Student: The target is kinesin light chain from Triparma laevis f. longispina, possibly just one domain of it.

Target sequence: MMSCSCRGELIEKLRELVKRMERVLGEENVVTLDTLNDLGVQLKDNGEYEEVIKVHERCLAGRVKVLGEDHKDTLASMNKLGLAYKILRNYEKALEYYERALEDKERVLGRRTLVRSQI

Starting binder: DDDDDDDDEDIKKEVLRLKSKTDVVIAAEVVLERIEILKELGMKKEVKKGERFLRMLMKRFQKLSSESQ

Modelled complex:
Amino acid sequence: MMSCSCRGELIEKLRELVKRMERVLGEENVVTLDTLNDLGVQLKDNGEYEEVIKVHERCLAGRVKVLGEDHKDTLASMNKLGLAYKILRNYEKALEYYERALEDKERVLGRRTLVRSQI
Amino acid sequence: DDDDDDDDEDIKKEVLRLKSKTDVVIAAEVVLERIEILKELGMKKEVKKGERFLRMLMKRFQKLSSESQ
Repeated sequence: MMSCSCRGELIEKLRELVKRMERVLGEENVVTLDTLNDLGVQLKDNGEYEEVIKVHERCLAGRVKVLGEDHKDTLASMNKLGLAYKILRNYEKALEYYERALEDKERVLGRRTLVRSQI
Repeated sequence: DDDDDDDDEDIKKEVLRLKSKTDVVIAAEVVLERIEILKELGMKKEVKKGERFLRMLMKRFQKLSSESQ
């Protein structure tokens, strides 16, 4: 049995750290967003799936702005939301995020093909 | 690794936005706290990324120190 105070305490430390990073680095800083993602992963492992949704929606929104829709970390956030919604048995939302991630990945592959076809 | 090169470019952009030694020190403090928490959680890949960011912050501090002379 993992100590409840160990994981729960570390989750609370991550919450506080995210708030501090937002103040000193900004909400749209890559490292702030990575730390927000760390919090979401720990909340998932702790079974707090409704909060996981909120955290990863914030993370996805920030990553879209900073890194772009097609960035590997942005796609990872979509997949984490898909998983969280699947666990909550919201399969429509889960599929929406998985399909969005797939479409963006295919756009990257199509971008390579499009460059070739413009010649 | 190719993924590490992409991460390094993202991190470098954030480091270059820090224009003062004070801002670099404050950034290093929150990054060190993140690394310590991640180590306790066993998140090894995230620790390594944080350590790369910290090294870039140290280089940034040294560069800003030499420019202030």

All structures and outcomes here are computed predictions, untested by experiment.

In the first round, does R34Y in the binder's second helix disrupt association with the target?

Tutor: Yes, predicted association is badly disrupted. Tyrosine still lies against the target's L17, M21 and T35, but arginine's hydrogen bond to T35 goes, and its salt bridge to D38 becomes a hydrogen bond. Losing the charge pair may be costly in this setting.

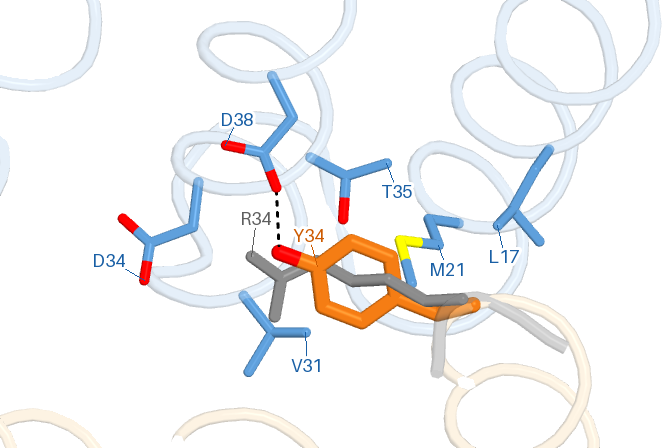
R34Y near the target's L17, M21, T35 and D38, with the old side chain gray, the new one orange and target residues blue. The close-ups each come from a single predicted structure, whose polar contacts are dashed; the discussion ignores those that don't recur across predictions.

Student: Would a variant with V30Y, L41Y, E46N and F53L be preferred over the working design?

Tutor: No, the working design is predicted to bind better. Y30 adds the target's R20 to valine's contacts, and Y41 hydrogen-bonds to its E9, while N46 and L53 only graze the surface. The binder shifts, and its first helix loses bonds to the target's K72 and N29. No single mutation can be blamed.

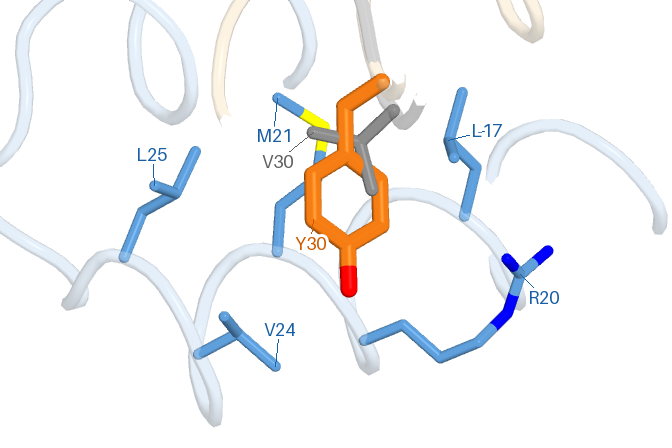
V30Y beside the target's L17, R20, M21, V24 and L25.

Student: Is E46L, in the third helix, an improvement?

Tutor: No, it is a large predicted step backward. The binder's E46 sits near the target's like-charged D38. Leucine removes that apparent repulsion but finds no lasting partner, and the binder's E14 loses its hydrogen bond to the backbone of target V30. The contacts don't explain so large a drop.

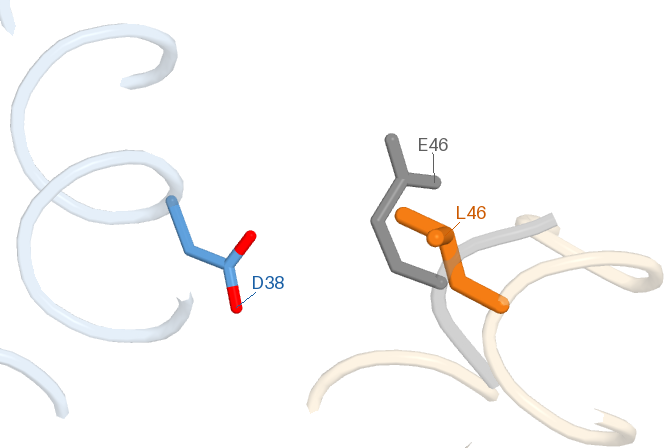
E46L near the target's D38.

Student: Does F53I, further along that helix, disrupt association?

Tutor: No, predicted association is essentially unaffected. Phenylalanine rests against the target's V31, whereas isoleucine just brushes it, so the ring seems to contribute little. We keep F53.

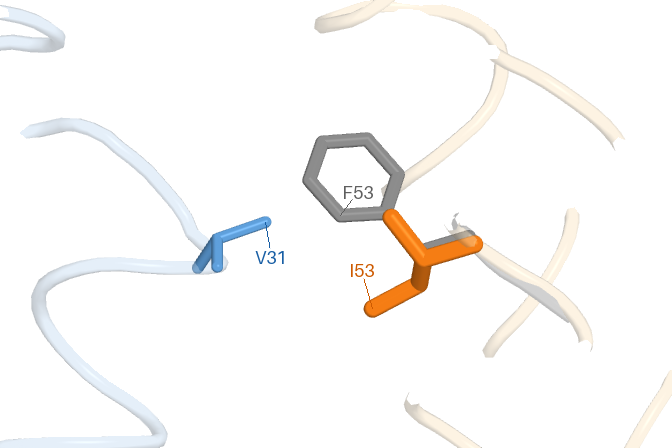
F53I beside the target's V31.

Student: Would E46R be preferred?

Tutor: No, the working design is expected to bind better. Arginine turns the repulsion with the target's D38 into a salt bridge and hydrogen-bonds to the backbone of its D34, but also approaches its positive R63. That might offset the gains, though it wouldn't explain leucine's result.

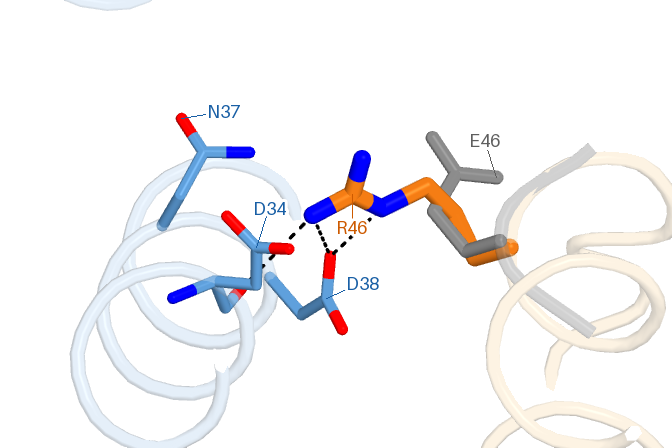
E46R near the target's D34, N37 and D38.

Student: Is M43K, in the loop after the second helix, an improvement?

Tutor: No, the prediction is a large step backward. Methionine leans on the target's D38, and lysine makes no stable contact despite its complementary charge. The binder's L38 and E40 also lose their contacts, suggesting that methionine helps seat this end of the helix.

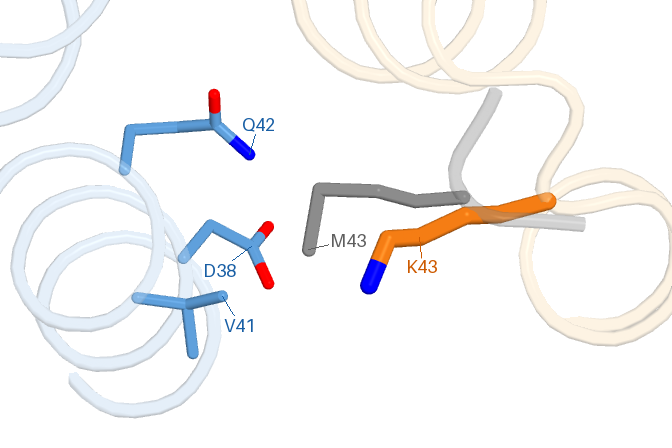
M43K near the target's D38, V41 and Q42.

Student: Does I37W, in the second helix, disrupt association?

Tutor: Yes, severely, according to the prediction. Isoleucine nestles against the target's K13 and L14. With tryptophan, the binder cannot be placed reliably, perhaps because the ring is too bulky for that spot.

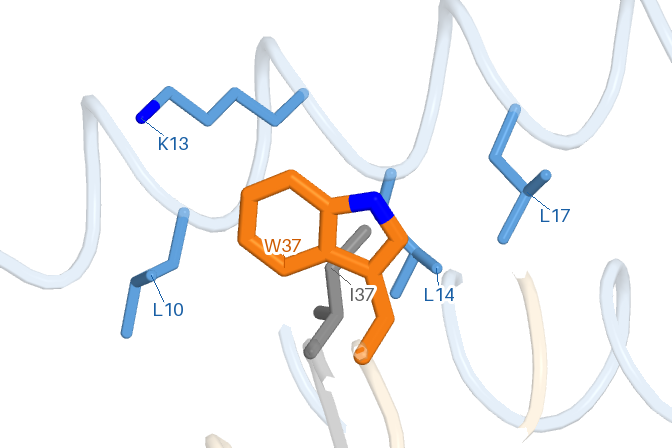
I37W beside the target's L10, K13, L14 and L17.

Student: Would D10E, E14K, R34N and E40M together be preferred?

Tutor: No, the working design binds better in the model. The binder sits differently, with none of the new side chains holding on to the target. Gone are D10's hydrogen bond to target H71, E14's to N29, R34's salt bridge to D38 and E40's contact with L10. Their individual costs can't be separated.

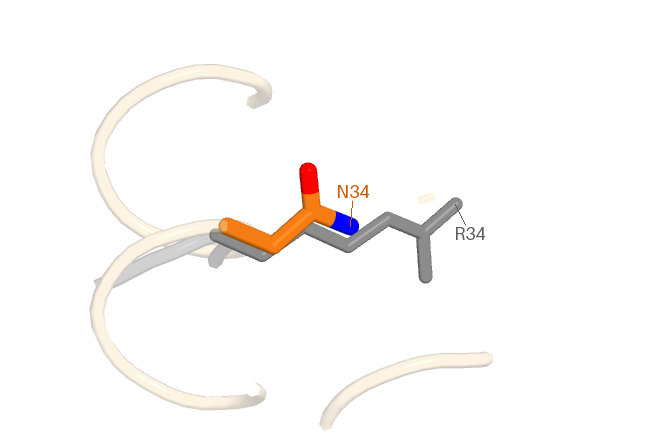
R34N, with the old binder overlaid on the new pose and no target residue close enough to draw.

Student: Is the combination of D7E, V30Y, E33D and F53M an improvement?

Tutor: No, it is a predicted step backward. In another altered pose, D33 preserves the salt bridge to the target's R20. But position 7 loses its bridge to K72, and positions 30 and 53 leave their hydrophobic partners.

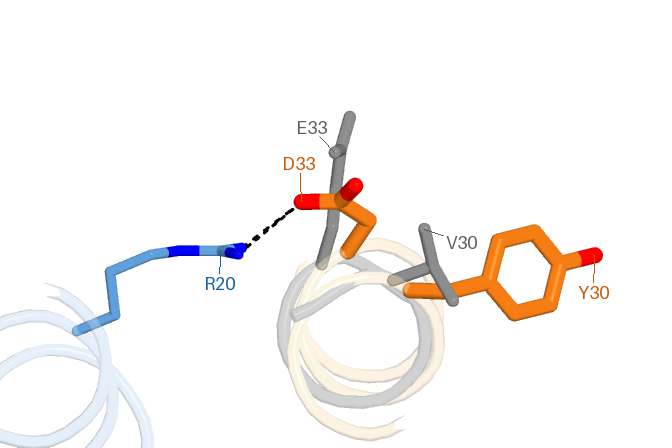
V30Y and E33D with the target's R20, the old binder overlaid on the new pose.

Student: Do D10I, E14Q, R34K and E40G disrupt association?

Tutor: No, computed association is about the same, so the working design stays. K34 reproduces arginine's contacts, including the salt bridge to the target's D38. I10 gives up the hydrogen bond to target H71 but meets L67, Q14 bonds to the backbone of target E28 and V30, and G40 scarcely reaches L10. Gains and losses may cancel.

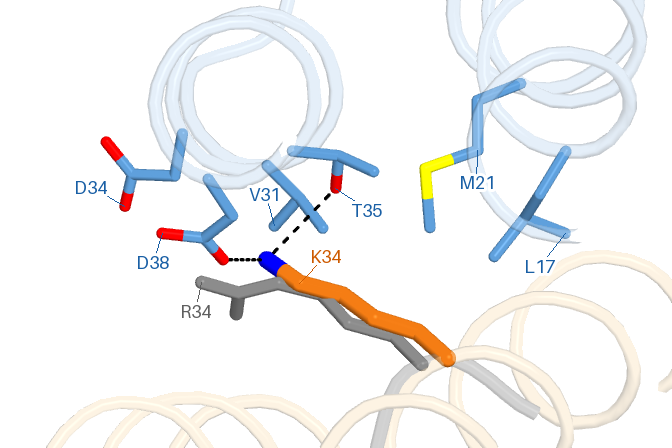
R34K among the target's L17, M21, T35 and D38.

Student: Would E14D, R34K, L38H and M43F be preferred?

Tutor: No, the working design is predicted to bind far better. The binder is repositioned and all the mutated sites disengage, including those at 34, 38 and 43 that met the target's D38. R34K was tolerated in the previous round, so the other mutations, or the combination, seem likelier causes.

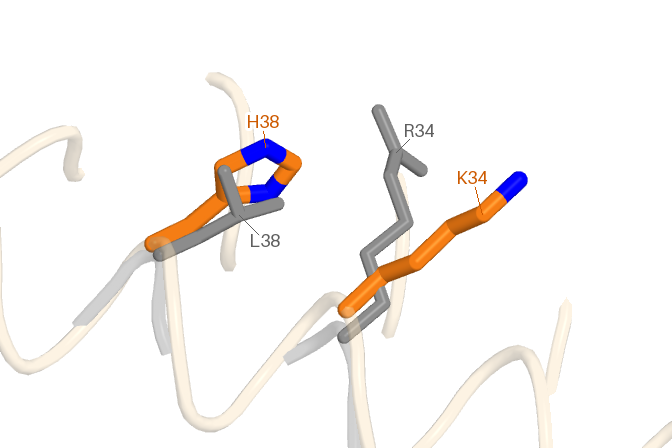
R34K and L38H, with the old binder overlaid on the new pose and no target residue near enough to draw.

Student: Is D6E, in the first helix, an improvement?

Tutor: Yes, a predicted improvement. Aspartate hardly reaches the target's K72, while glutamate, one carbon longer, lies against it. The extra reach toward a positive side chain probably helps, although no salt bridge appears. D6E joins the working design.

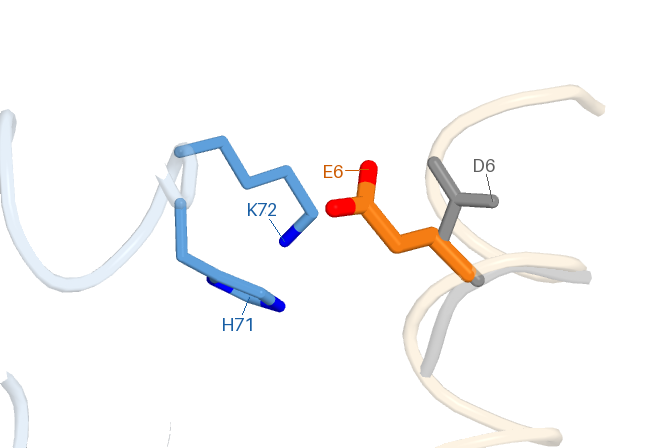
D6E near the target's H71 and K72.

Student: Do E33D, I37V, L41A and M43F disrupt association?

Tutor: Yes, modelled association is strongly disrupted, and the binder shifts. D33 keeps the salt bridge to the target's R20 but leaves L17, V37 trades K13 for L17, and A41 loses Q42. F43 gains the target's V41 and Q42, which may not make up for shortening so much of the second helix's contact face.

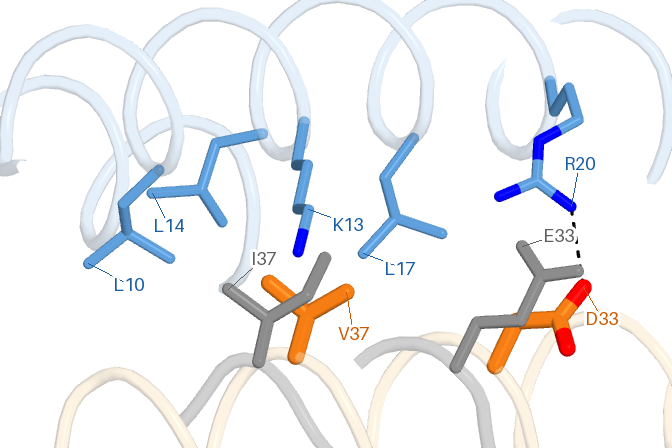
I37V and E33D beside the target's L10, K13, L14, L17 and R20.

Student: Would I11M, V30A, R34Y and R55D be preferred?

Tutor: Yes, this variant is predicted to bind better and becomes the working design. A30 keeps valine's contacts with the target's R20 and M21 but drops L17 and L25. Y34 again trades the D38 salt bridge for a hydrogen bond while covering L17, M21 and T35. M11 skims target V30, and position 55 stays clear of the target.

R34Y alone fared badly with these same contacts, so its surroundings appear to matter. Alanine, a helical turn away, may make room for the ring, but no variant isolates that effect.

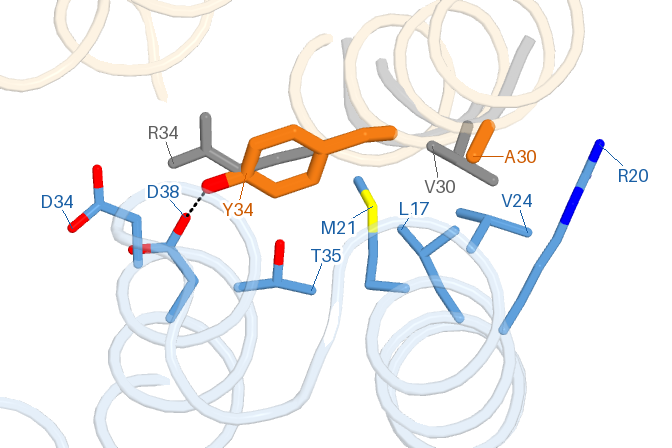
R34Y and V30A near the target's L17, R20, M21, T35 and D38.

Student: Is E14Q, in the first helix, an improvement?

Tutor: No, it is a step backward in the prediction. Glutamine keeps the hydrogen bond to the target's N29 and still touches V30, but loses the bond to V30's backbone. Glutamate's charged carboxylate may be the better acceptor there, though Q14 was tolerated alongside other mutations earlier.

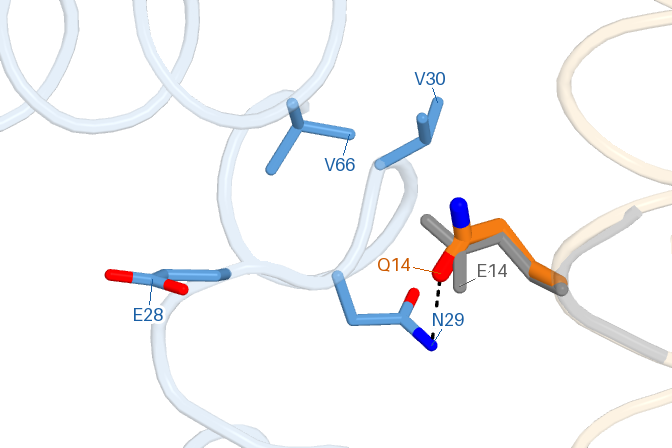
E14Q beside the target's E28, N29 and V30.

Student: Does E14K disrupt association?

Tutor: Yes, predicted association is disrupted. Lysine, a hydrogen-bond donor, swaps glutamate's contacts with the target's N29 and V30 for a bond to the backbone of E28. The binder's D7 takes over target H71 from D10 and loses its salt bridge to K72. This again suggests an acceptor suits position 14.

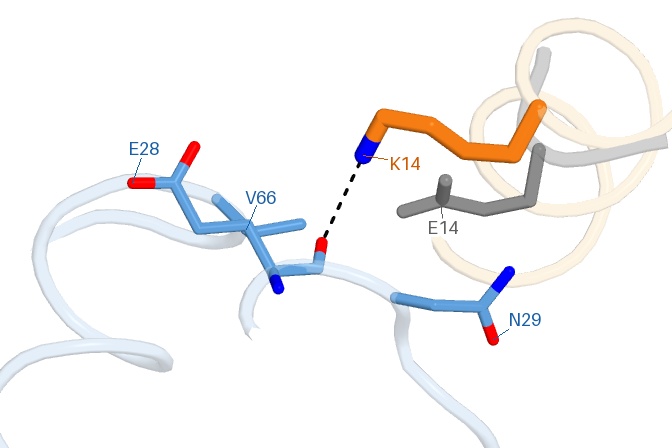
E14K near the target's E28 and N29, with the old binder overlaid on the new pose.

Student: Which design comes out best overall?

Tutor: The one carrying D6E, I11M, V30A, R34Y and R55D. It is predicted to bind far better than the starting binder, with a confidently modelled interface.

Final sequence: DDDDDEDDEDMKKEVLRLKSKTDVVIAAEAVLEYIEILKELGMKKEVKKGERFLDMLMKRFQKLSSESQ

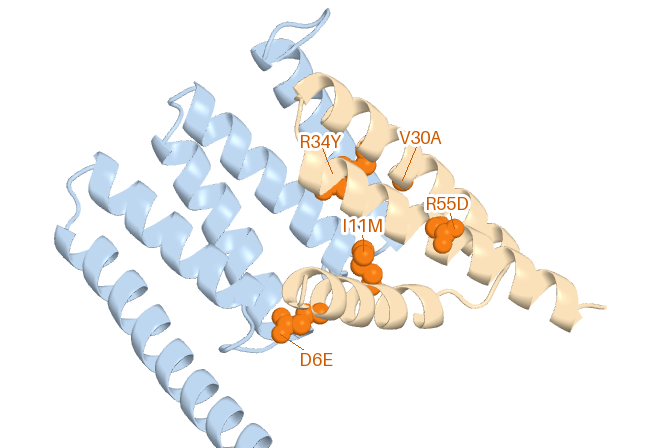
The final complex, with the target pale blue, the binder pale orange and side chains that differ from the start as orange spheres.

Student: What does this target want from a binder?

Tutor: The predictions favor an acidic first helix, with E6 and D7 by the target's K72, D10 at H71 and E14 at N29 and V30. Along the second helix, they favor E33 paired with target R20, and medium hydrophobic side chains, I37 and L41, against target L14 and L10. Position 34 should cover the target's L17 and M21 while bonding to D38. Arginine, lysine and tyrosine can each do that, but tyrosine is favored only in the combination that includes A30. Binder M43 and E46 are best kept, while position 53 accepts phenylalanine or isoleucine.

The predictions disfavor tryptophan at 37, lysine at 14 or 43, leucine or arginine at 46, and the combination that shortens 33, 37 and 41. They also caution against judging by charge alone, since positive side chains placed near the target's D38 at 43 or 46 both fare worse.